User: The target is the YcxB family protein from Clostridium perfringens: MKDNILTLDEKGIVNEDDNILLKLKWNGVHKVSIIDKYIFIFIDELRAIVFPNDAFKSEEEKKKFLDIIYRYMNKEKIKIDI

The starting nanobody, numbered sequentially along its chain: QVQLVESGGGLVQAGGSLRLSCAASGYTDSIFLEGWFRQAPGKEREGVAAMLVSGGGTLYADSVKGRFTISRDKGKNTVYLQMDSLKPEDTATYYCAATEGEVGLMGWRHWGQGTQVTVSS

Folding the sequences together gives this model.
Amino acid sequence: MKDNILTLDEKGIVNEDDNILLKLKWNGVHKVSIIDKYIFIFIDELRAIVFPNDAFKSEEEKKKFLDIIYRYMNKEKIKIDI
Amino acid sequence: QVQLVESGGGLVQAGGSLRLSCAASGYTDSIFLEGWFRQAPGKEREGVAAMLVSGGGTLYADSVKGRFTISRDKGKNTVYLQMDSLKPEDTATYYCAATEGEVGLMGWRHWGQGTQVTVSS
Repeated sequence: MKDNILTLDEKGIVNEDDNILLKLKWNGVHKVSIIDKYIFIFIDELRAIVFPNDAFKSEEEKKKFLDIIYRYMNKEKIKIDI
Repeated sequence: QVQLVESGGGLVQAGGSLRLSCAASGYTDSIFLEGWFRQAPGKEREGVAAMLVSGGGTLYADSVKGRFTISRDKGKNTVYLQMDSLKPEDTATYYCAATEGEVGLMGWRHWGQGTQVTVSS
């Protein structure tokens, strides 16, 4: 059974499962897209860390998650496609 | 078991168009993205386009935006790549792929055998 942990702070993004630890500084994020029910944190054109909306325990947790992204990313790299 | 079969590749002159098809079978409810990748000889495989199986959105590489369109026939489990204004640098083997809905780095677990696209000048 794979567990997946995504952590965001001022240093960047850490994504960890049983096999892989990915550490990504904010300058290493290619772009962030919010499409339908998903948040995509791209490292290049089509490789991304995917975070579905239903992975949040509450709307407050989702807001904190997005606030961190907006706080530390270059805003020109954020796209919202609805 | 998920199976993906590409068709529609061929030889075309620069400026021309091709439409690739990917017939899918064996999908489960966990498949959430379908997409197209390509690989030219001596180069790494790169992503071209993807779309949500739900129909809620599409993703394109910058090099193909405005020229390529991904679409899906919901009734036939078939995804298409309409390629317009083709350039010689689009020459590659094109692969259909699918990924399952997982939090984390996307894992494209299902692949077709590929179809060749050659664009002559």

Advisor: All structures and binding changes discussed here come from computational prediction, not laboratory measurement.

User: What do G57->Y and L59->V in the binder's CDR2 do?

Advisor: The starting design has no reliable pose, so neither residue has known contacts. The pair is predicted to be damaging, and the pose stays uncertain.

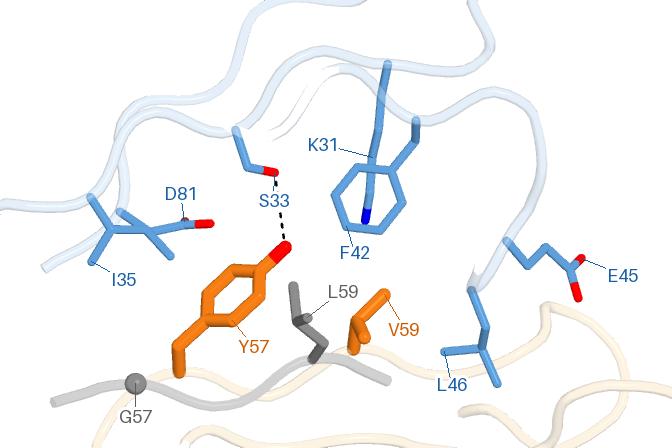
L59->V and G57->Y with target I35, F42 and L46, showing old side chains in gray, new ones in orange and target residues in blue. Only one of the repeated predictions is pictured each time, with dashes for its possible hydrogen bonds; only those that persist from model to model count as bonds in the text.

User: How about L33->Y in CDR1 with G56->F in CDR2?

Advisor: Predicted affinity decreases. Without a dependable pose, neither aromatic ring can be singled out.

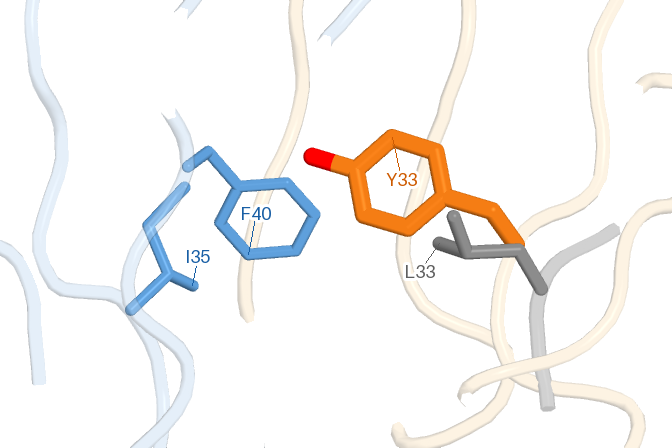
L33->Y with target I35 and F40.

User: And L33->Y with E102->L in CDR3?

Advisor: This is computed to be unfavorable, again without a settled pose. The shared tyrosine is suspect, though it is never tested alone.

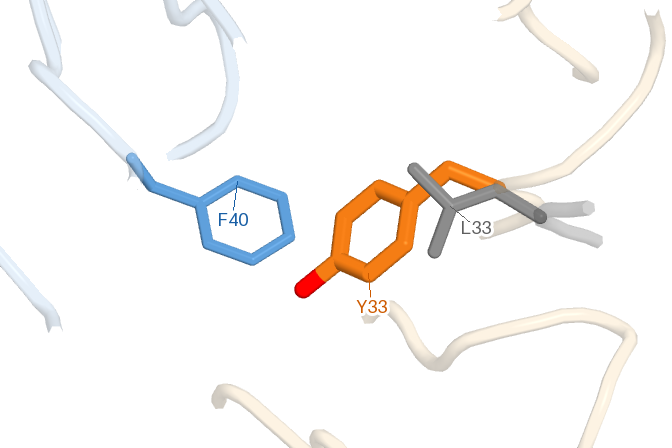
L33->Y with target F40.

User: What about F32->V in CDR1 and G104->N in CDR3?

Advisor: Together they are expected to reduce affinity. The binding mode remains unresolved, so contacts offer no explanation.

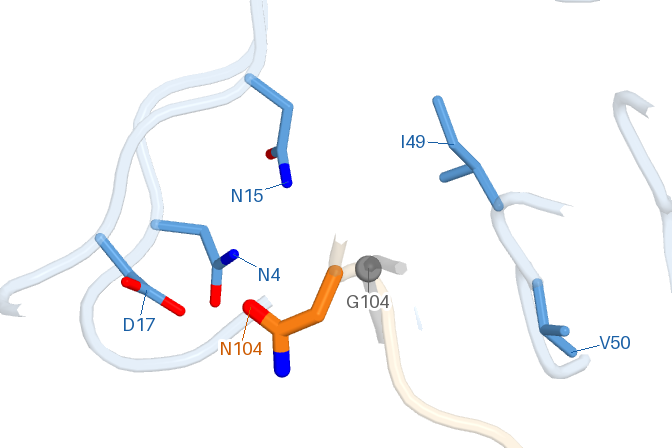
G104->N with target N15, I49 and V50.

User: What does L52->H do in CDR2?

Advisor: It is predicted to be harmful. A polar ring may suit this position less than an aliphatic side chain, but no trustworthy pose confirms that.

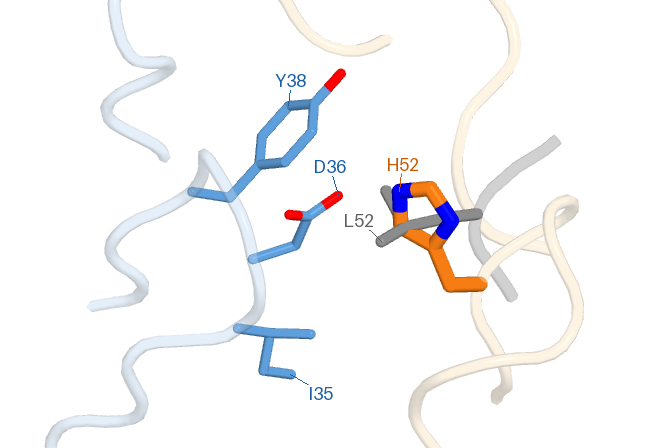
L52->H with target I35, D36 and Y38.

User: And L33->M alone?

Advisor: Predicted affinity increases, making this variant the current lead. A credible pose appears, with M33 against target F40. Methionine's flexible, unbranched chain probably adapts to the ring better than leucine does.

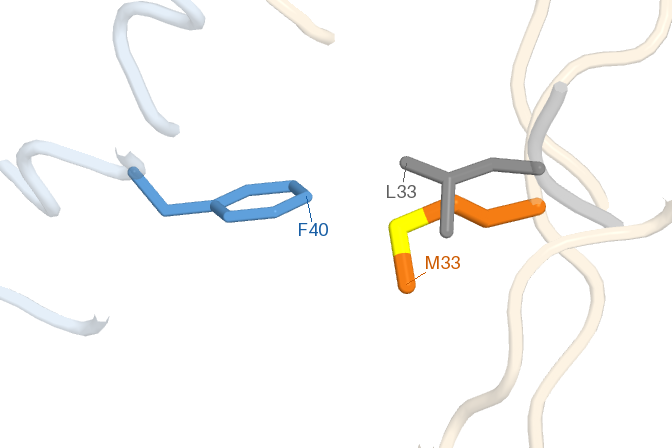
L33->M with target F40.

User: What happens with M106->L in CDR3?

Advisor: M106 forms a backbone hydrogen bond with target A48 and packs against A48 and V50. The mutation is predicted to be tolerated, with no real gain, so M106 stays. Leucine keeps all those contacts, suggesting that a similar hydrophobe can do the job.

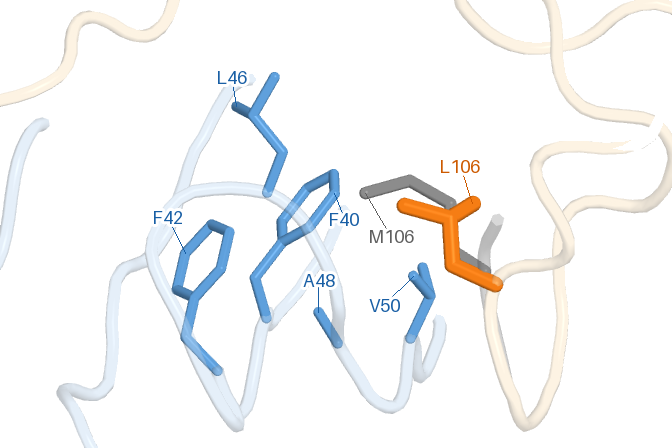
M106->L with target A48 and V50.

User: How do G56->R and L105->I fare?

Advisor: G56 grazes target D36, while L105 brushes target N15, A48 and I49. The variant is computed to be unfavorable and loses its defined pose. Such light contacts do not reveal which mutation matters.

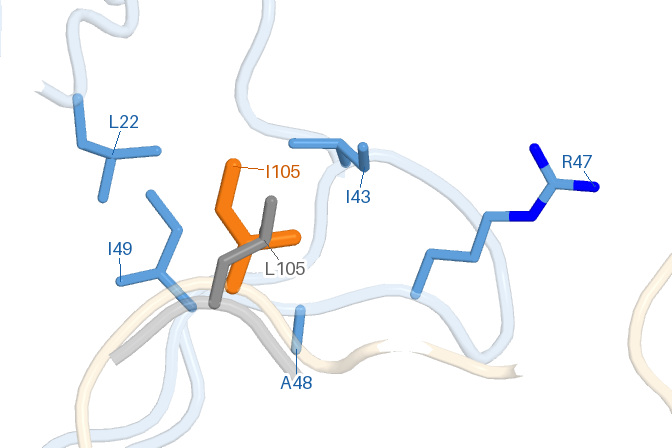
L105->I with target R47, A48 and I49.

User: What about G56->Y with M106->V?

Advisor: G56 lies at the edge of target D36, and M106 holds target A48 and V50. Predicted affinity decreases sharply, and no reliable pose remains. Tyrosine may crowd a spot suited to glycine, or valine may be too short to pack well.

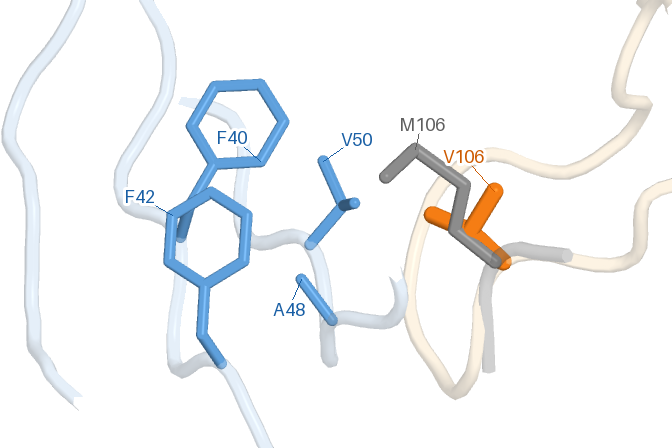
M106->V with target F40, A48 and V50.

User: And G104->R alone?

Advisor: G104 makes a backbone hydrogen bond with target V50. The mutation is predicted to be damaging, and the pose becomes uncertain. Close pairing with a target strand may leave little room for a side chain, which also fits the earlier asparagine variant.

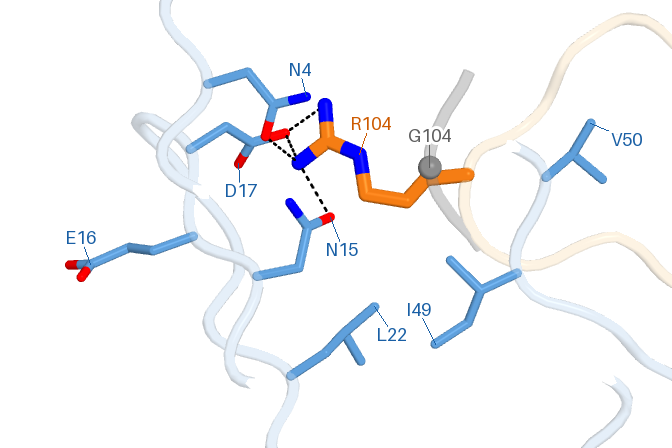
G104->R with target D17, I49 and V50.

User: What do L59->M and G107->E do?

Advisor: L59 rests on target I35 and F42, while G107 has no consistent partner. The pair is expected to enhance affinity and joins the current lead. M59 additionally reaches target F40 and L46, whereas E107 only skims target I20. Elsewhere, binder E102 gains packing against target Y38, and binder W108 loses its packing against target L46. Methionine's wider hydrophobic coverage is a plausible cause, though it is not isolated.

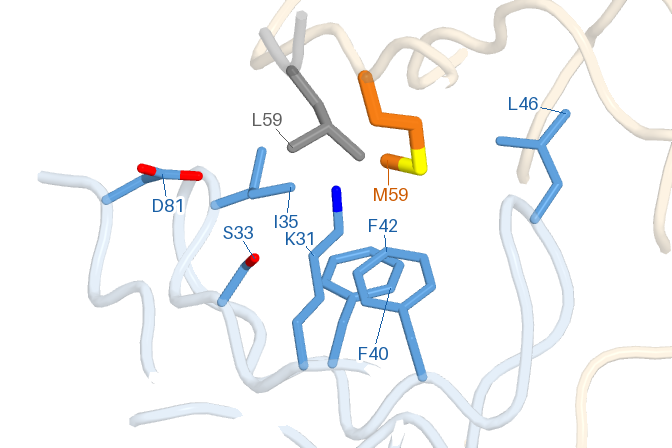
L59->M with target I35, F40, F42 and L46.

User: How about L52->V, T99->A and W108->F together?

Advisor: L52 contacts target D36 and Y38, T99 has no stable contact, and W108 hydrogen-bonds to the backbone of target L46. The combination is predicted to be advantageous, and all three carry forward.

The pose shifts. V52 retains Y38, A99 still has no partner, and F108 both packs against L46 and pairs with its backbone. Binder G47, E107 and W111 engage target E45, R47 and L46, respectively, while binder A50 and M59 release L46 and binder A61 leaves E45. The smaller side chains may let CDR3 settle along the target strand, but the credit is shared.

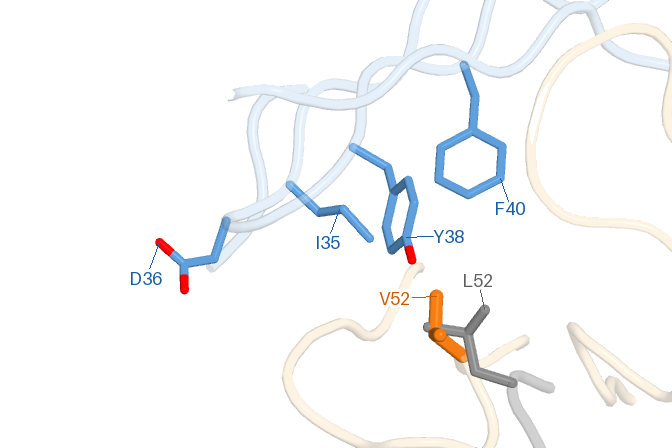
L52->V with target D36, Y38 and F40.

User: What does F32->S do?

Advisor: F32 nestles against target Y38, F40 and V50. Its replacement is computed to be unfavorable. Serine keeps no lasting contact, probably because it is too small and polar for this hydrophobic patch.

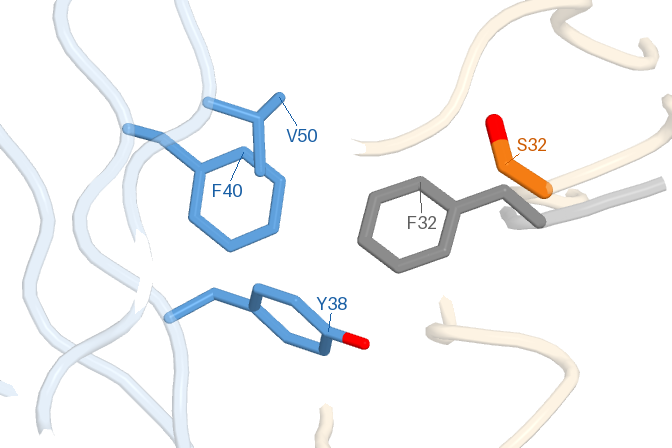
F32->S with target Y38, F40 and V50.

User: And G57->H with L105->K?

Advisor: G57 lightly touches target I35 and I82, and L105 skims target I43, R47 and A48. The variant is predicted to be severely harmful, leaving no dependable pose. Histidine could crowd CDR2, or lysine could sit poorly among hydrophobes and a positive arginine.

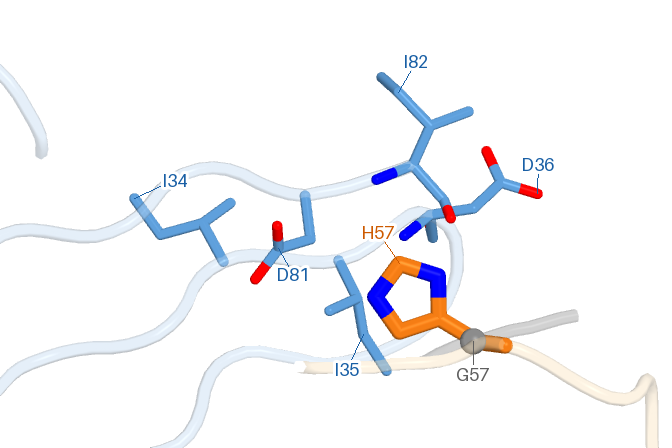
G57->H laid onto the earlier design's pose, with target I35, D36 and I82.

User: What about F32->T with G57->S?

Advisor: F32 covers target Y38, F40 and V50, while G57 just reaches target I35 and I82. Predicted affinity decreases. S57 packs against I35 and hydrogen-bonds with target D36, and some packing is gained elsewhere, but T32 merely grazes Y38 and binder M59 loses F40. The gains apparently cannot make up for the missing aromatic ring.

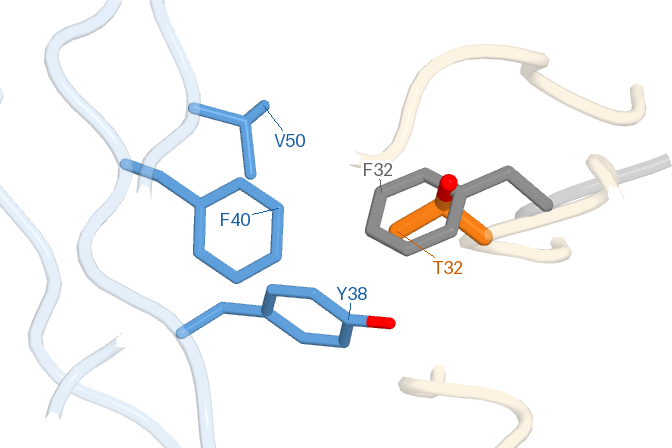
F32->T with target Y38, F40 and V50.

User: How do M106->I and E107->K fare?

Advisor: M106 pairs with the backbone of target A48 and touches target V50, while E107 lies against target R47. The variant is expected to reduce affinity.

I106 adds packing against target F40 and A48, and K107 forms a salt bridge with target D17, but the pose moves. Binder F37, G47 and V52 lose their holds on target L46, E45 and Y38. E45 gains a salt bridge with binder K65 yet also nears the like-charged binder D62. The charge reversal may pull the binder out of place.

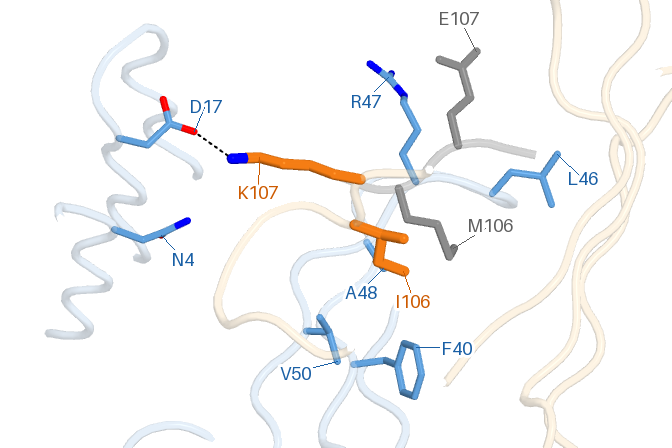
M106->I and E107->K with target D17, F40, R47 and A48.

User: What about F32->L, E102->M and F108->G?

Advisor: F32 sits on target Y38, F40 and V50, E102 hydrogen-bonds with Y38, and F108 grips target L46. This is computed to be strongly unfavorable, and the pose is no longer defined. Removing two rings and a hydrogen-bonding group probably weakens several anchors at once.

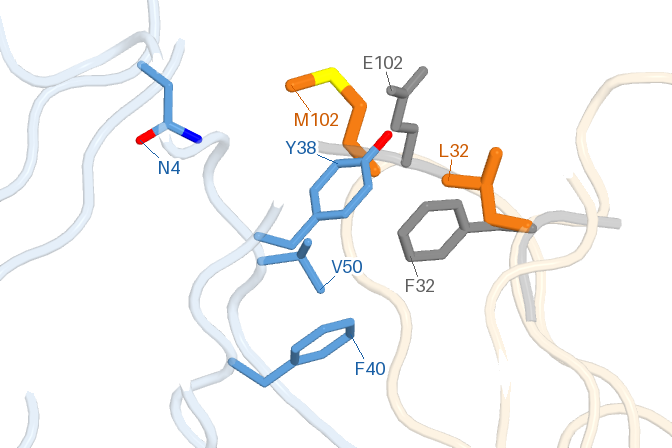
E102->M and F32->L laid onto the earlier design's pose, with target Y38, F40 and V50.

User: And V103->G with M106->I?

Advisor: V103 packs against target N4 and P52, and M106 meets target A48 and V50. Predicted affinity increases greatly, and this variant becomes the current lead.

G103 only brushes target N4, N15 and D17, while I106 keeps the A48 backbone bond and packs against F40, A48 and V50. Binder G56 gains a backbone hydrogen bond with target K37, and binder D62 and L105 gain contact with target K79 and I49. Glycine may relax the loop while isoleucine fills the hydrophobic surface. Neither is tested alone, and the earlier result with K107 shows that I106 does not guarantee a gain.

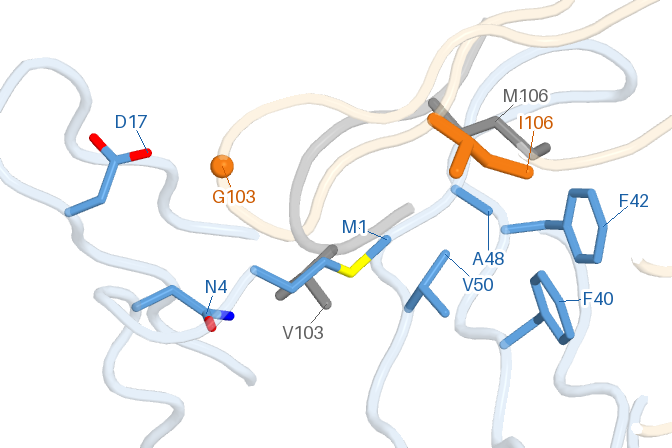
M106->I and V103->G with target N4, F40, A48 and V50.

User: Which design is best overall?

Advisor: That last variant, which is predicted to bind far better than the start and has a confidently modelled interface. It carries L33->M, L52->V, L59->M, T99->A, V103->G, M106->I, G107->E and W108->F.

Its sequence is: QVQLVESGGGLVQAGGSLRLSCAASGYTDSIFMEGWFRQAPGKEREGVAAMVVSGGGTMYADSVKGRFTISRDKGKNTVYLQMDSLKPEDTATYYCAAAEGEGGLIEFRHWGQGTQVTVSS

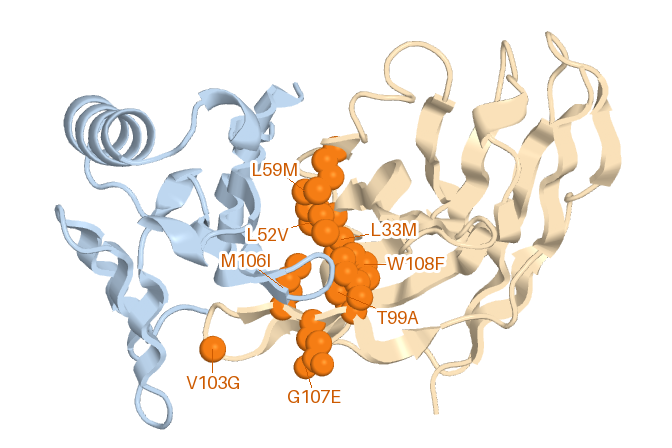
The whole final complex, with the target pale blue, the binder pale orange and side chains that differ from the start as orange spheres.

User: What does this target want from a binder?

Advisor: The predictions favor a CDR3 that runs alongside a target strand, with binder G104, I106 and F108 making backbone hydrogen bonds to target V50, A48 and L46. Position 104 does best as glycine, 106 with a medium-sized hydrophobe, and 108 with phenylalanine. Binder L105 and E107 lie against target I49 and R47, and a glycine at 103 accompanies the largest gain.

They also favor hydrophobic cover over target I35, Y38, F40, F42 and V50, supplied by an aromatic F32, flexible methionines at 33 and 59, and aliphatic V52 and I106. The framework contributes too: binder F37 and W111 enclose target L46, while binder D62 and K65 form salt bridges with target K79 and D81.

The predictions argue against shrinking binder F32, putting arginine at 104 or placing histidine at 52. Bulky residues at 56 or 57, tyrosine at 33 and lysine at 105 or 107 also look unwise, though that evidence comes only from combined mutations.